# A helical minibinder against a TetR/AcrR family regulator

The surface this binder covers is largely helical, with aromatic and aliphatic side chains interspersed with glutamines and bordered by acidic residues and a loop. It belongs to a TetR/AcrR family transcriptional regulator from a Caldilineaceae bacterium. The binder has 64 residues, forming two helices joined by a loop.

Target sequence: MSQNDDLRVRRTRKMLRDAFIALVLEEGFEAITVNLLAERAMINRATFYRHYADKYELAERVYADLTDDYMASVQTLDSTDPVAGWTLLFAHVAEYADFYLALLSGIPHFQERVRDQIEVQLHQVFSGMGLNEAQVDMPLPLSLRYLAAAQMGIVQWWLETGRAIPARQMAQYLLQLHAHGAIAQLGLPKF

Starting binder: MDESEEIAAIIIAASESSLLLLPYTILSLVVDSDSTRDRRRRFIRPAQRYLRRFYDRLRRRRRR

This is the structural model for those sequences.
Amino acid sequence: MSQNDDLRVRRTRKMLRDAFIALVLEEGFEAITVNLLAERAMINRATFYRHYADKYELAERVYADLTDDYMASVQTLDSTDPVAGWTLLFAHVAEYADFYLALLSGIPHFQERVRDQIEVQLHQVFSGMGLNEAQVDMPLPLSLRYLAAAQMGIVQWWLETGRAIPARQMAQYLLQLHAHGAIAQLGLPKF
Amino acid sequence: MDESEEIAAIIIAASESSLLLLPYTILSLVVDSDSTRDRRRRFIRPAQRYLRRFYDRLRRRRRR
Repeated sequence: MSQNDDLRVRRTRKMLRDAFIALVLEEGFEAITVNLLAERAMINRATFYRHYADKYELAERVYADLTDDYMASVQTLDSTDPVAGWTLLFAHVAEYADFYLALLSGIPHFQERVRDQIEVQLHQVFSGMGLNEAQVDMPLPLSLRYLAAAQMGIVQWWLETGRAIPARQMAQYLLQLHAHGAIAQLGLPKF
Repeated sequence: MDESEEIAAIIIAASESSLLLLPYTILSLVVDSDSTRDRRRRFIRPAQRYLRRFYDRLRRRRRR
């Protein structure tokens, strides 16, 4: 295959990825068809099928493109750095900021659905670490909802306000908020 | 370690675990398929290894 054919393949796949993202926002994944994808990418159906068997294979490729480097980076995280994991997350979100902001702002109730899943994940981790609900001073579901809402809200706020704060500094602020409480970080007199 | 410090370490580790999964959480809500579930499963093990080392380090550092 010639170098010109390689460039054409990469261009067509980028056009299809961009079409996929746009149609997810406009129609939702279930409503997407190959016809809609091809029309949006300005190619014919035959060209689509030269690259992908169906919309699920396209979606899998988009998913892999977003997560392969992220998965590799987790393998090398420095466990002596208390903010390494959150720094990796914020850096990844910044690299794909338009995509994440579009999903979080463009799909009805998506923020609440993501928050709810974060809460489930937090519960699974706490249960796996042996934390007993009877050993905490407040209802565990309340604390988990608080953490999940805060995490989702902070990521969304950062995206919406243009990410002026660098990824590592965001991770450091989040650590401070979770470990010491938001009011303590404001410098107000203790009550 | 007293109970307050143990709970704080657990909260920090749990919060890292949930946030590290965020890209997979978001993408799975867009498309739920055998392939996307498999990619999420393959991510969980290295993320858990990192978090275990991180949690163990927090516990040891306090004893000094």

All structures here are predicted, and the verdicts on binding are computed from them rather than measured. Each mutant carries one swap and is compared with the reference, the best design so far.

## The middle and end of the first helix

It would seem that swapping leucine 27 to glutamate leaves predicted affinity far lower. The binder's Leu27 rests against the target's Tyr63, Leu66 and Phe99, whereas the mutant cannot be placed with confidence. A charge is probably costly among these nonpolar neighbours.

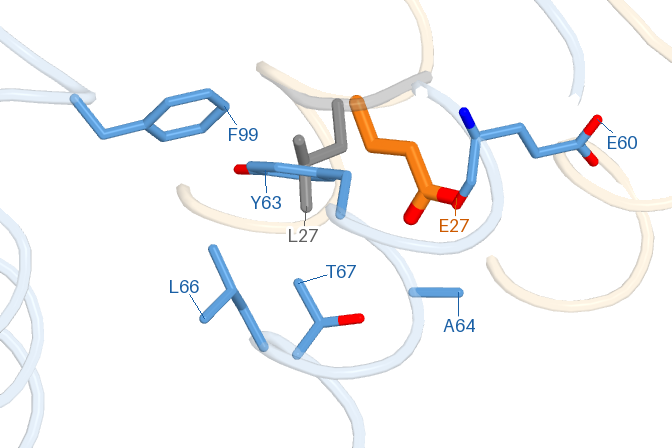
Leucine 27 to glutamate near the target's Tyr63, Leu66 and Phe99, with the old side chain gray, the new one orange and target residues blue. Only one of the repeated predictions is pictured each time, with dashes for its possible hydrogen bonds; a bond that most other predictions lack is treated as absent in the text.

When introduced into this binder, serine 18 to asparagine severely impairs predicted binding. Ser18 touches the target's Leu122 and hydrogen-bonds to its Gln151; the mutant has no reliable pose. Asparagine is also polar, so its extra bulk or different bonding geometry may be the problem.

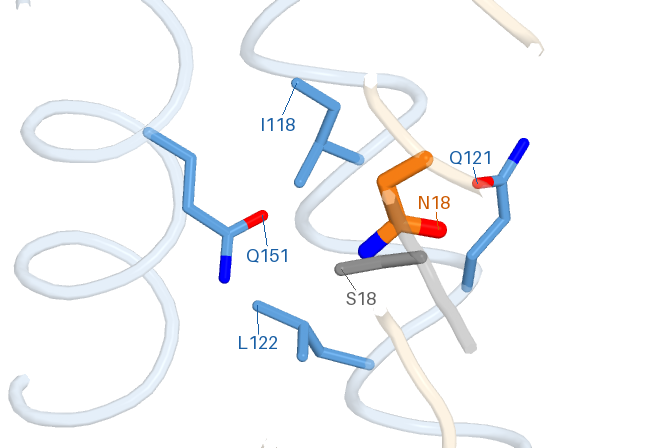
Serine 18 to asparagine, laid onto the earlier design's pose, with the target's Leu122 and Gln151.

## Along the target's Tyr70-to-Gly85 stretch

Here's the deal with the arginine 57 to tyrosine mutant: it is predicted to bind better. Arg57, on the second helix, lies against the target's Thr80. Tyrosine keeps that contact and adds a hydrogen bond to the Thr80 backbone, perhaps steadying this end of the helix, although contacts also shift elsewhere. This mutant becomes the reference.

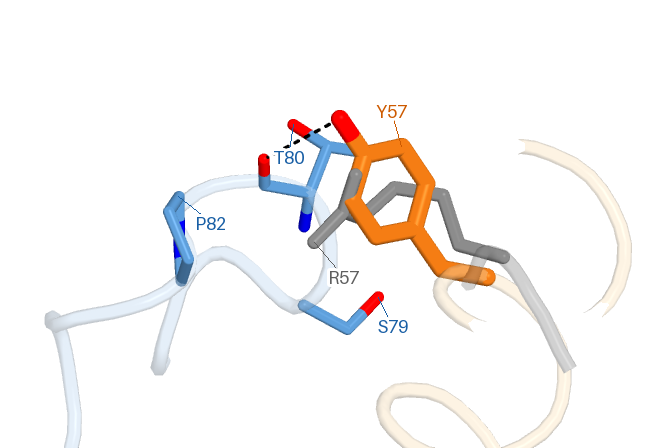
Arginine 57 to tyrosine beside the target's Ser79, Thr80 and Pro82.

Changing leucine 20 to phenylalanine appears to leave modelled affinity much lower. Both residues, on the first helix, make a backbone hydrogen bond to the target's Tyr70 and touch its Val74 and Gly85; the ring also reaches Leu77. Crowding is possible, but the contacts do not explain the loss.

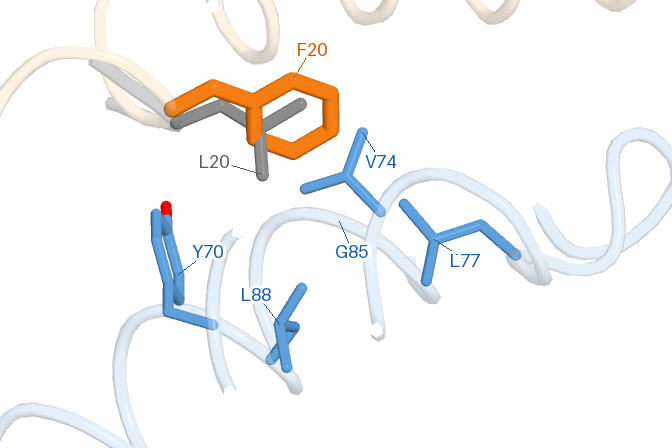
Leucine 20 to phenylalanine among the target's Tyr70, Val74, Leu77 and Gly85.

## The tip and middle of the first helix

In this binder, glutamate 3 to aspartate has no appreciable effect on predicted binding. Glu3 only grazes the target's Gln135, and the shorter aspartate finds no lasting partner. There seems little to lose here, and the reference keeps glutamate.

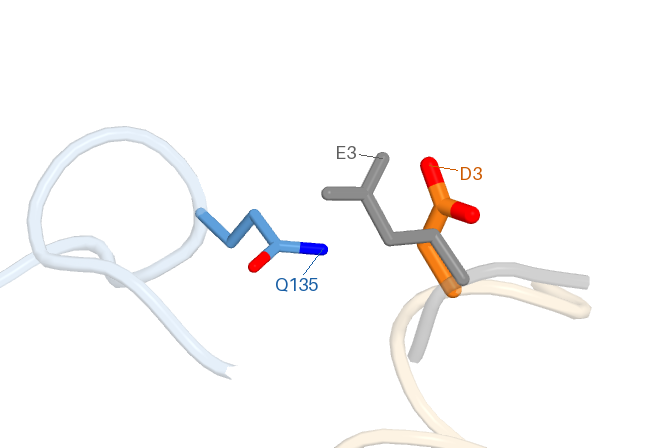
Glutamate 3 to aspartate near the target's Gln135.

As for leucine 22 to glutamate, this mutant is expected to bind far worse. Leu22 nestles among the target's Leu89, Ile118 and Val155, and with glutamate no dependable pose emerges. A carboxylate would have to shed water here with no compensating partner among those hydrocarbon side chains.

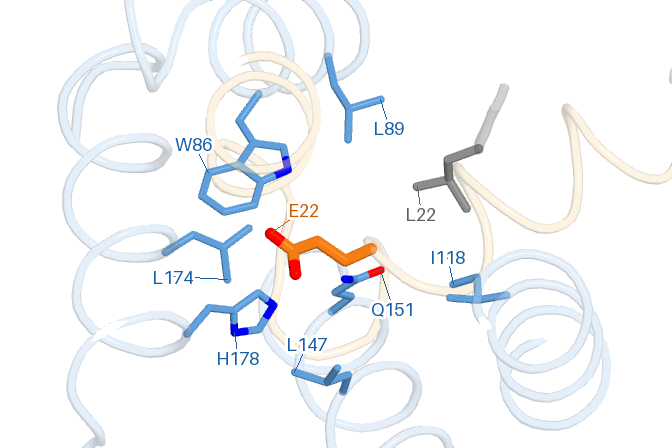
Leucine 22 to glutamate, laid onto the earlier design's pose, with the target's Leu89, Ile118 and Gln151.

## The connecting loop

It would seem that valine 31 to phenylalanine leaves computed affinity higher. The binder's Val31 touches the target's Phe29, while phenylalanine extends to Tyr56, Ala59 and Glu60 as well. The ring plausibly covers surface that valine is too short to reach. Nearby, the hydrogen bond to the target's Glu60 passes from the binder's Ser35 to Ser33. The swap joins Tyr57 in the reference.

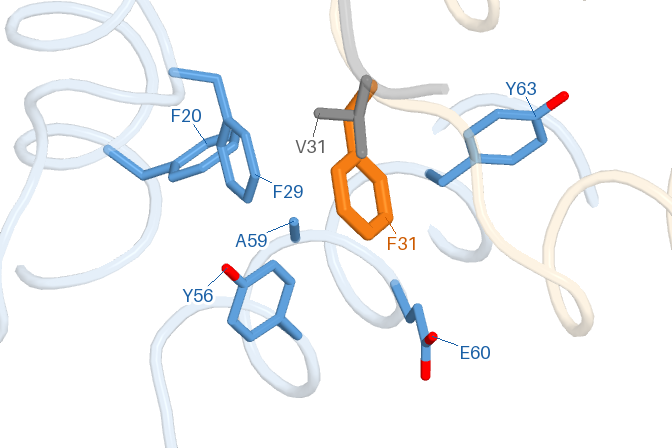
Valine 31 to phenylalanine with the target's Phe29, Tyr56, Ala59 and Glu60.

## The second helix

Introducing alanine 47 to arginine makes no real difference to predicted binding. Either side chain merely brushes the target's Val74, suggesting that the long arginine finds room but no useful partner. Alanine stays.

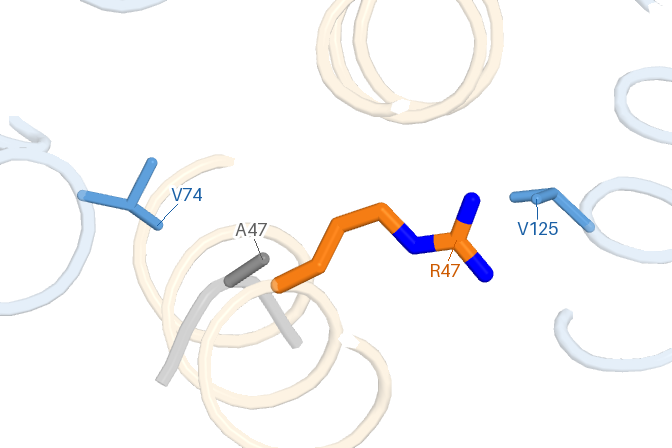
Alanine 47 to arginine near the target's Val74 and Val125.

With arginine 42 to isoleucine, the prediction is much weaker binding. Arg42 hardly meets the target's Met71, whereas isoleucine settles against it. Elsewhere, the binder's Phe31 and Ser33 lose the target's Glu60, and its Ile12 loses Leu175. The local contacts do not account for so large a drop, but they show that added hydrophobic contact need not help.

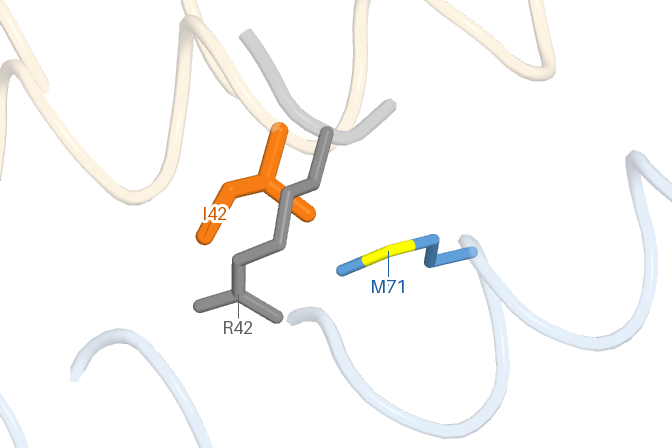
Arginine 42 to isoleucine beside the target's Met71.

Swapping tyrosine 50 to asparagine appears to leave predicted affinity far lower. Tyr50 lies across the target's Leu77, Ser79 and Gly85 and hydrogen-bonds to the Gly85 backbone. Asparagine only skims Leu77. It is probably too short to supply either the packing or the bond, and this swap cannot separate the two.

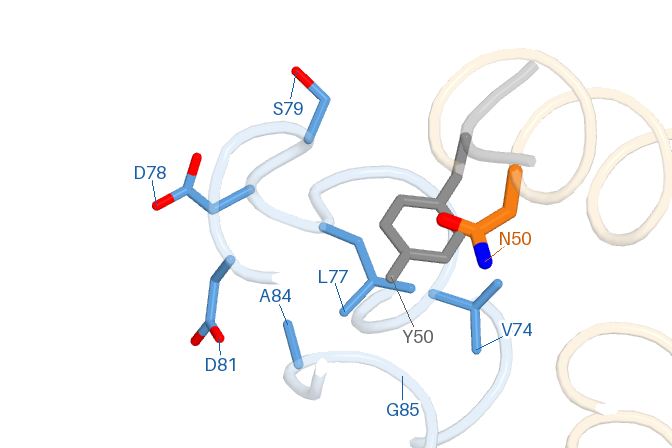
Tyrosine 50 to asparagine with the target's Leu77, Ser79 and Gly85.

## Facing the target's Val125 and Met129

When introduced into the first helix, alanine 13 to tyrosine improves predicted binding. Ala13 scarcely reaches the target's Met129, while tyrosine lies against both Met129 and Val125. A broad ring seems suited to covering these nonpolar side chains. The reference now carries Tyr13, Phe31 and Tyr57.

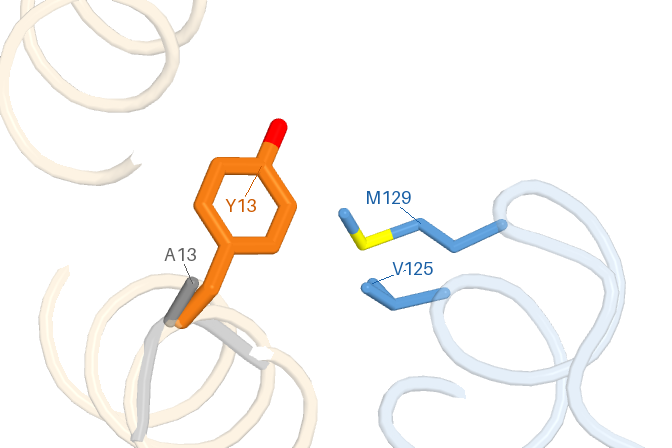
Alanine 13 to tyrosine with the target's Val125 and Met129.

## Back on the second helix

Here's how the proline 46 to isoleucine mutant fares: it is predicted to bind about the same. Pro46 touches the target's Val74 and Gln75; isoleucine keeps Gln75 and trades Val74 for Met71. This looks like an even exchange of nonpolar contact, and proline stays.

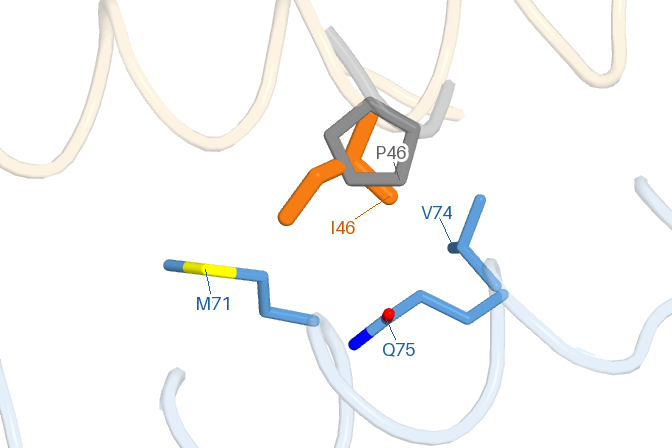
Proline 46 to isoleucine beside the target's Met71, Val74 and Gln75.

It would seem that phenylalanine 43 to methionine leaves modelled affinity lower. Both side chains meet the target's Tyr70, Met71 and Val74, so a change of partners is not the explanation. A rigid ring may fill the space better than a flexible chain, and the binder's neighbouring Pro46 also loses Val74.

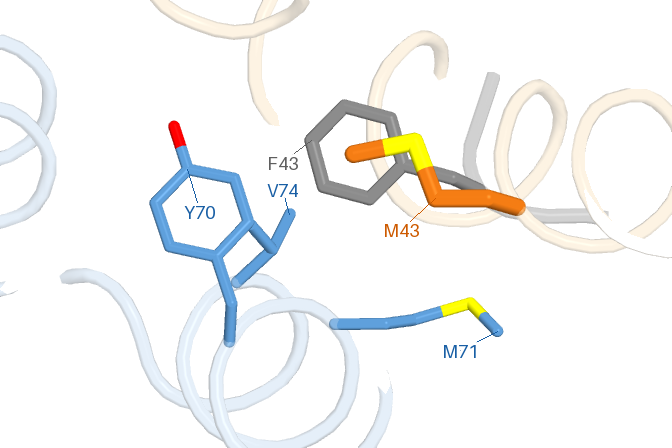
Phenylalanine 43 to methionine against the target's Tyr70, Met71 and Val74.

In this binder, phenylalanine 54 to glutamine leaves predicted binding essentially unchanged. Phe54 rests on the target's Pro82, whereas glutamine touches Ser79 and hydrogen-bonds to the Asp81 backbone. This target loop apparently accepts either a ring or a polar partner. The reference retains phenylalanine.

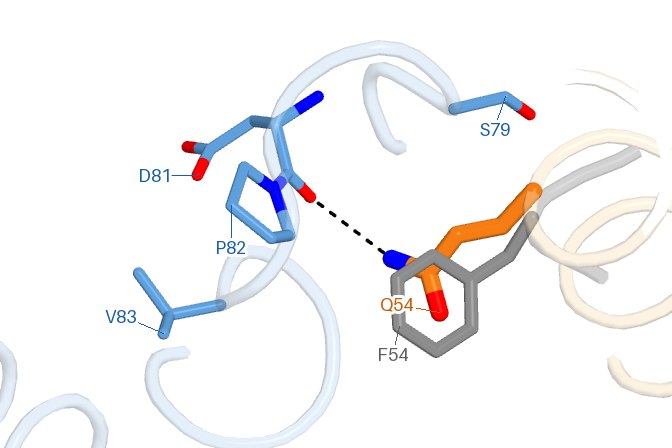
Phenylalanine 54 to glutamine near the target's Ser79, Asp81 and Pro82.

## The target-facing side of the first helix

Made again in the current reference, the leucine 27 to glutamate mutant is expected to bind worse. This time there is a pose to inspect: glutamate keeps the target's Tyr63 but loses Leu66 and Phe99. Both versions of this mutant are consistent with a site that prefers a nonpolar side chain.

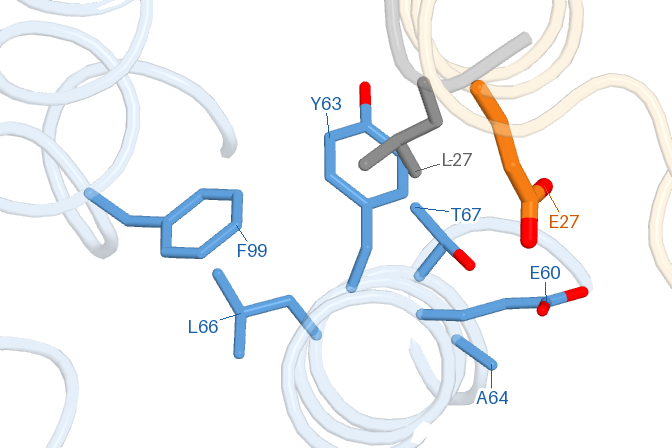
Leucine 27 to glutamate with the target's Tyr63, Leu66 and Phe99.

Shortening leucine 22 to alanine appears to leave computed affinity far lower. Where leucine meets the target's Leu89, Ile118 and Val155, alanine just grazes Leu89. Read alongside the glutamate mutant, this suggests that avoiding charge is not enough: the pocket also needs filling.

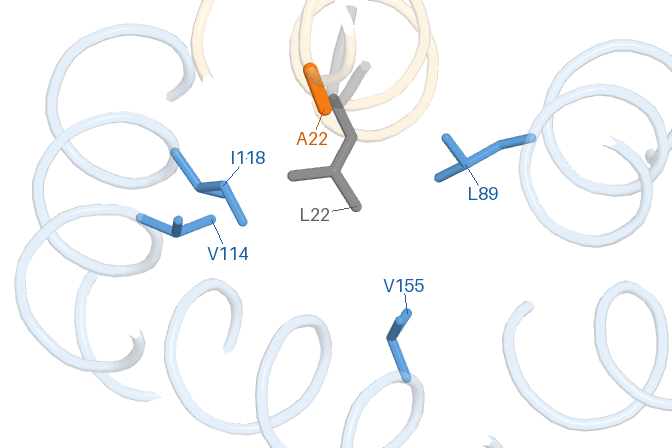
Leucine 22 to alanine among the target's Leu89, Ile118 and Val155.

When introduced into this binder, serine 15 to tryptophan impairs predicted binding. Ser15 hydrogen-bonds to the target's Gln151 and His178. Tryptophan gives up those bonds and presses against both residues, along with Trp86, Leu147 and Leu174. Meanwhile the binder's Ile11 loses Leu147 and its Leu19 loses Leu174, so the ring may simply be displacing useful neighbours.

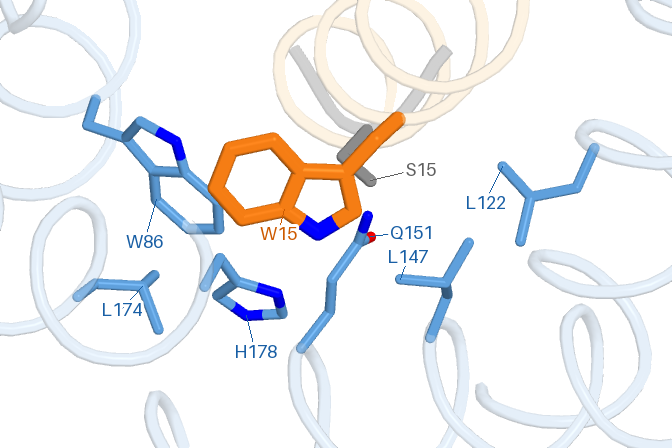
Serine 15 to tryptophan among the target's Trp86, Leu147, Gln151, Leu174 and His178.

## The whole interface

The best design combines arginine 57 to tyrosine, valine 31 to phenylalanine and alanine 13 to tyrosine. It is predicted to bind far better than the starting binder, with a confidently modelled interface. Its Tyr57 still touches the target's Thr80, though the hydrogen bond seen earlier does not persist.

Final binder: MDESEEIAAIIIYASESSLLLLPYTILSLVFDSDSTRDRRRRFIRPAQRYLRRFYDYLRRRRRR

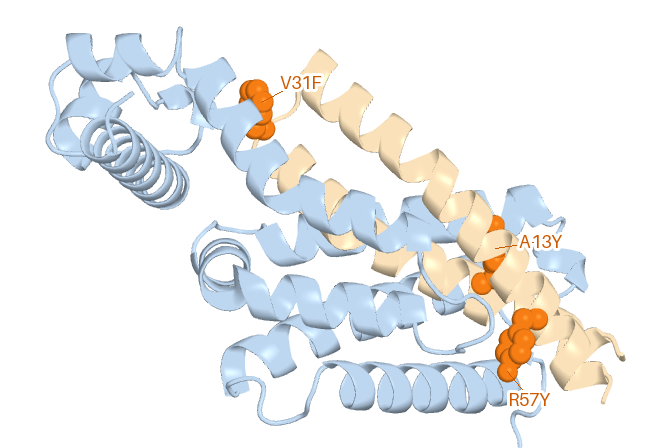
The final complex, with the target pale blue, the binder pale orange and side chains that differ from the start as orange spheres.

The predictions favor a well-fitted nonpolar core. On the binder's first helix, that means leucine at 22 for the target's Leu89, Ile118 and Val155, leucine at 27 for its Tyr63, Leu66 and Phe99, and leucine over phenylalanine at 20. Small serines suit binder positions 15 and 18, facing the target's Gln151. On the second helix, Phe43 and Tyr50 appear to be the anchors, and arginine is preferred to isoleucine at 42 for unclear reasons.

Around this core, the predictions favor aromatic rings at binder positions 13, 31 and 57, reaching the target's Met129, Tyr56 and Thr80 respectively. Binder positions 3, 46, 47 and 54 tolerate the swaps tried. The changes to avoid, on these predictions, are charge in the leucine pockets, smaller side chains at the anchors, and extra bulk at binder positions 15, 18 and 20.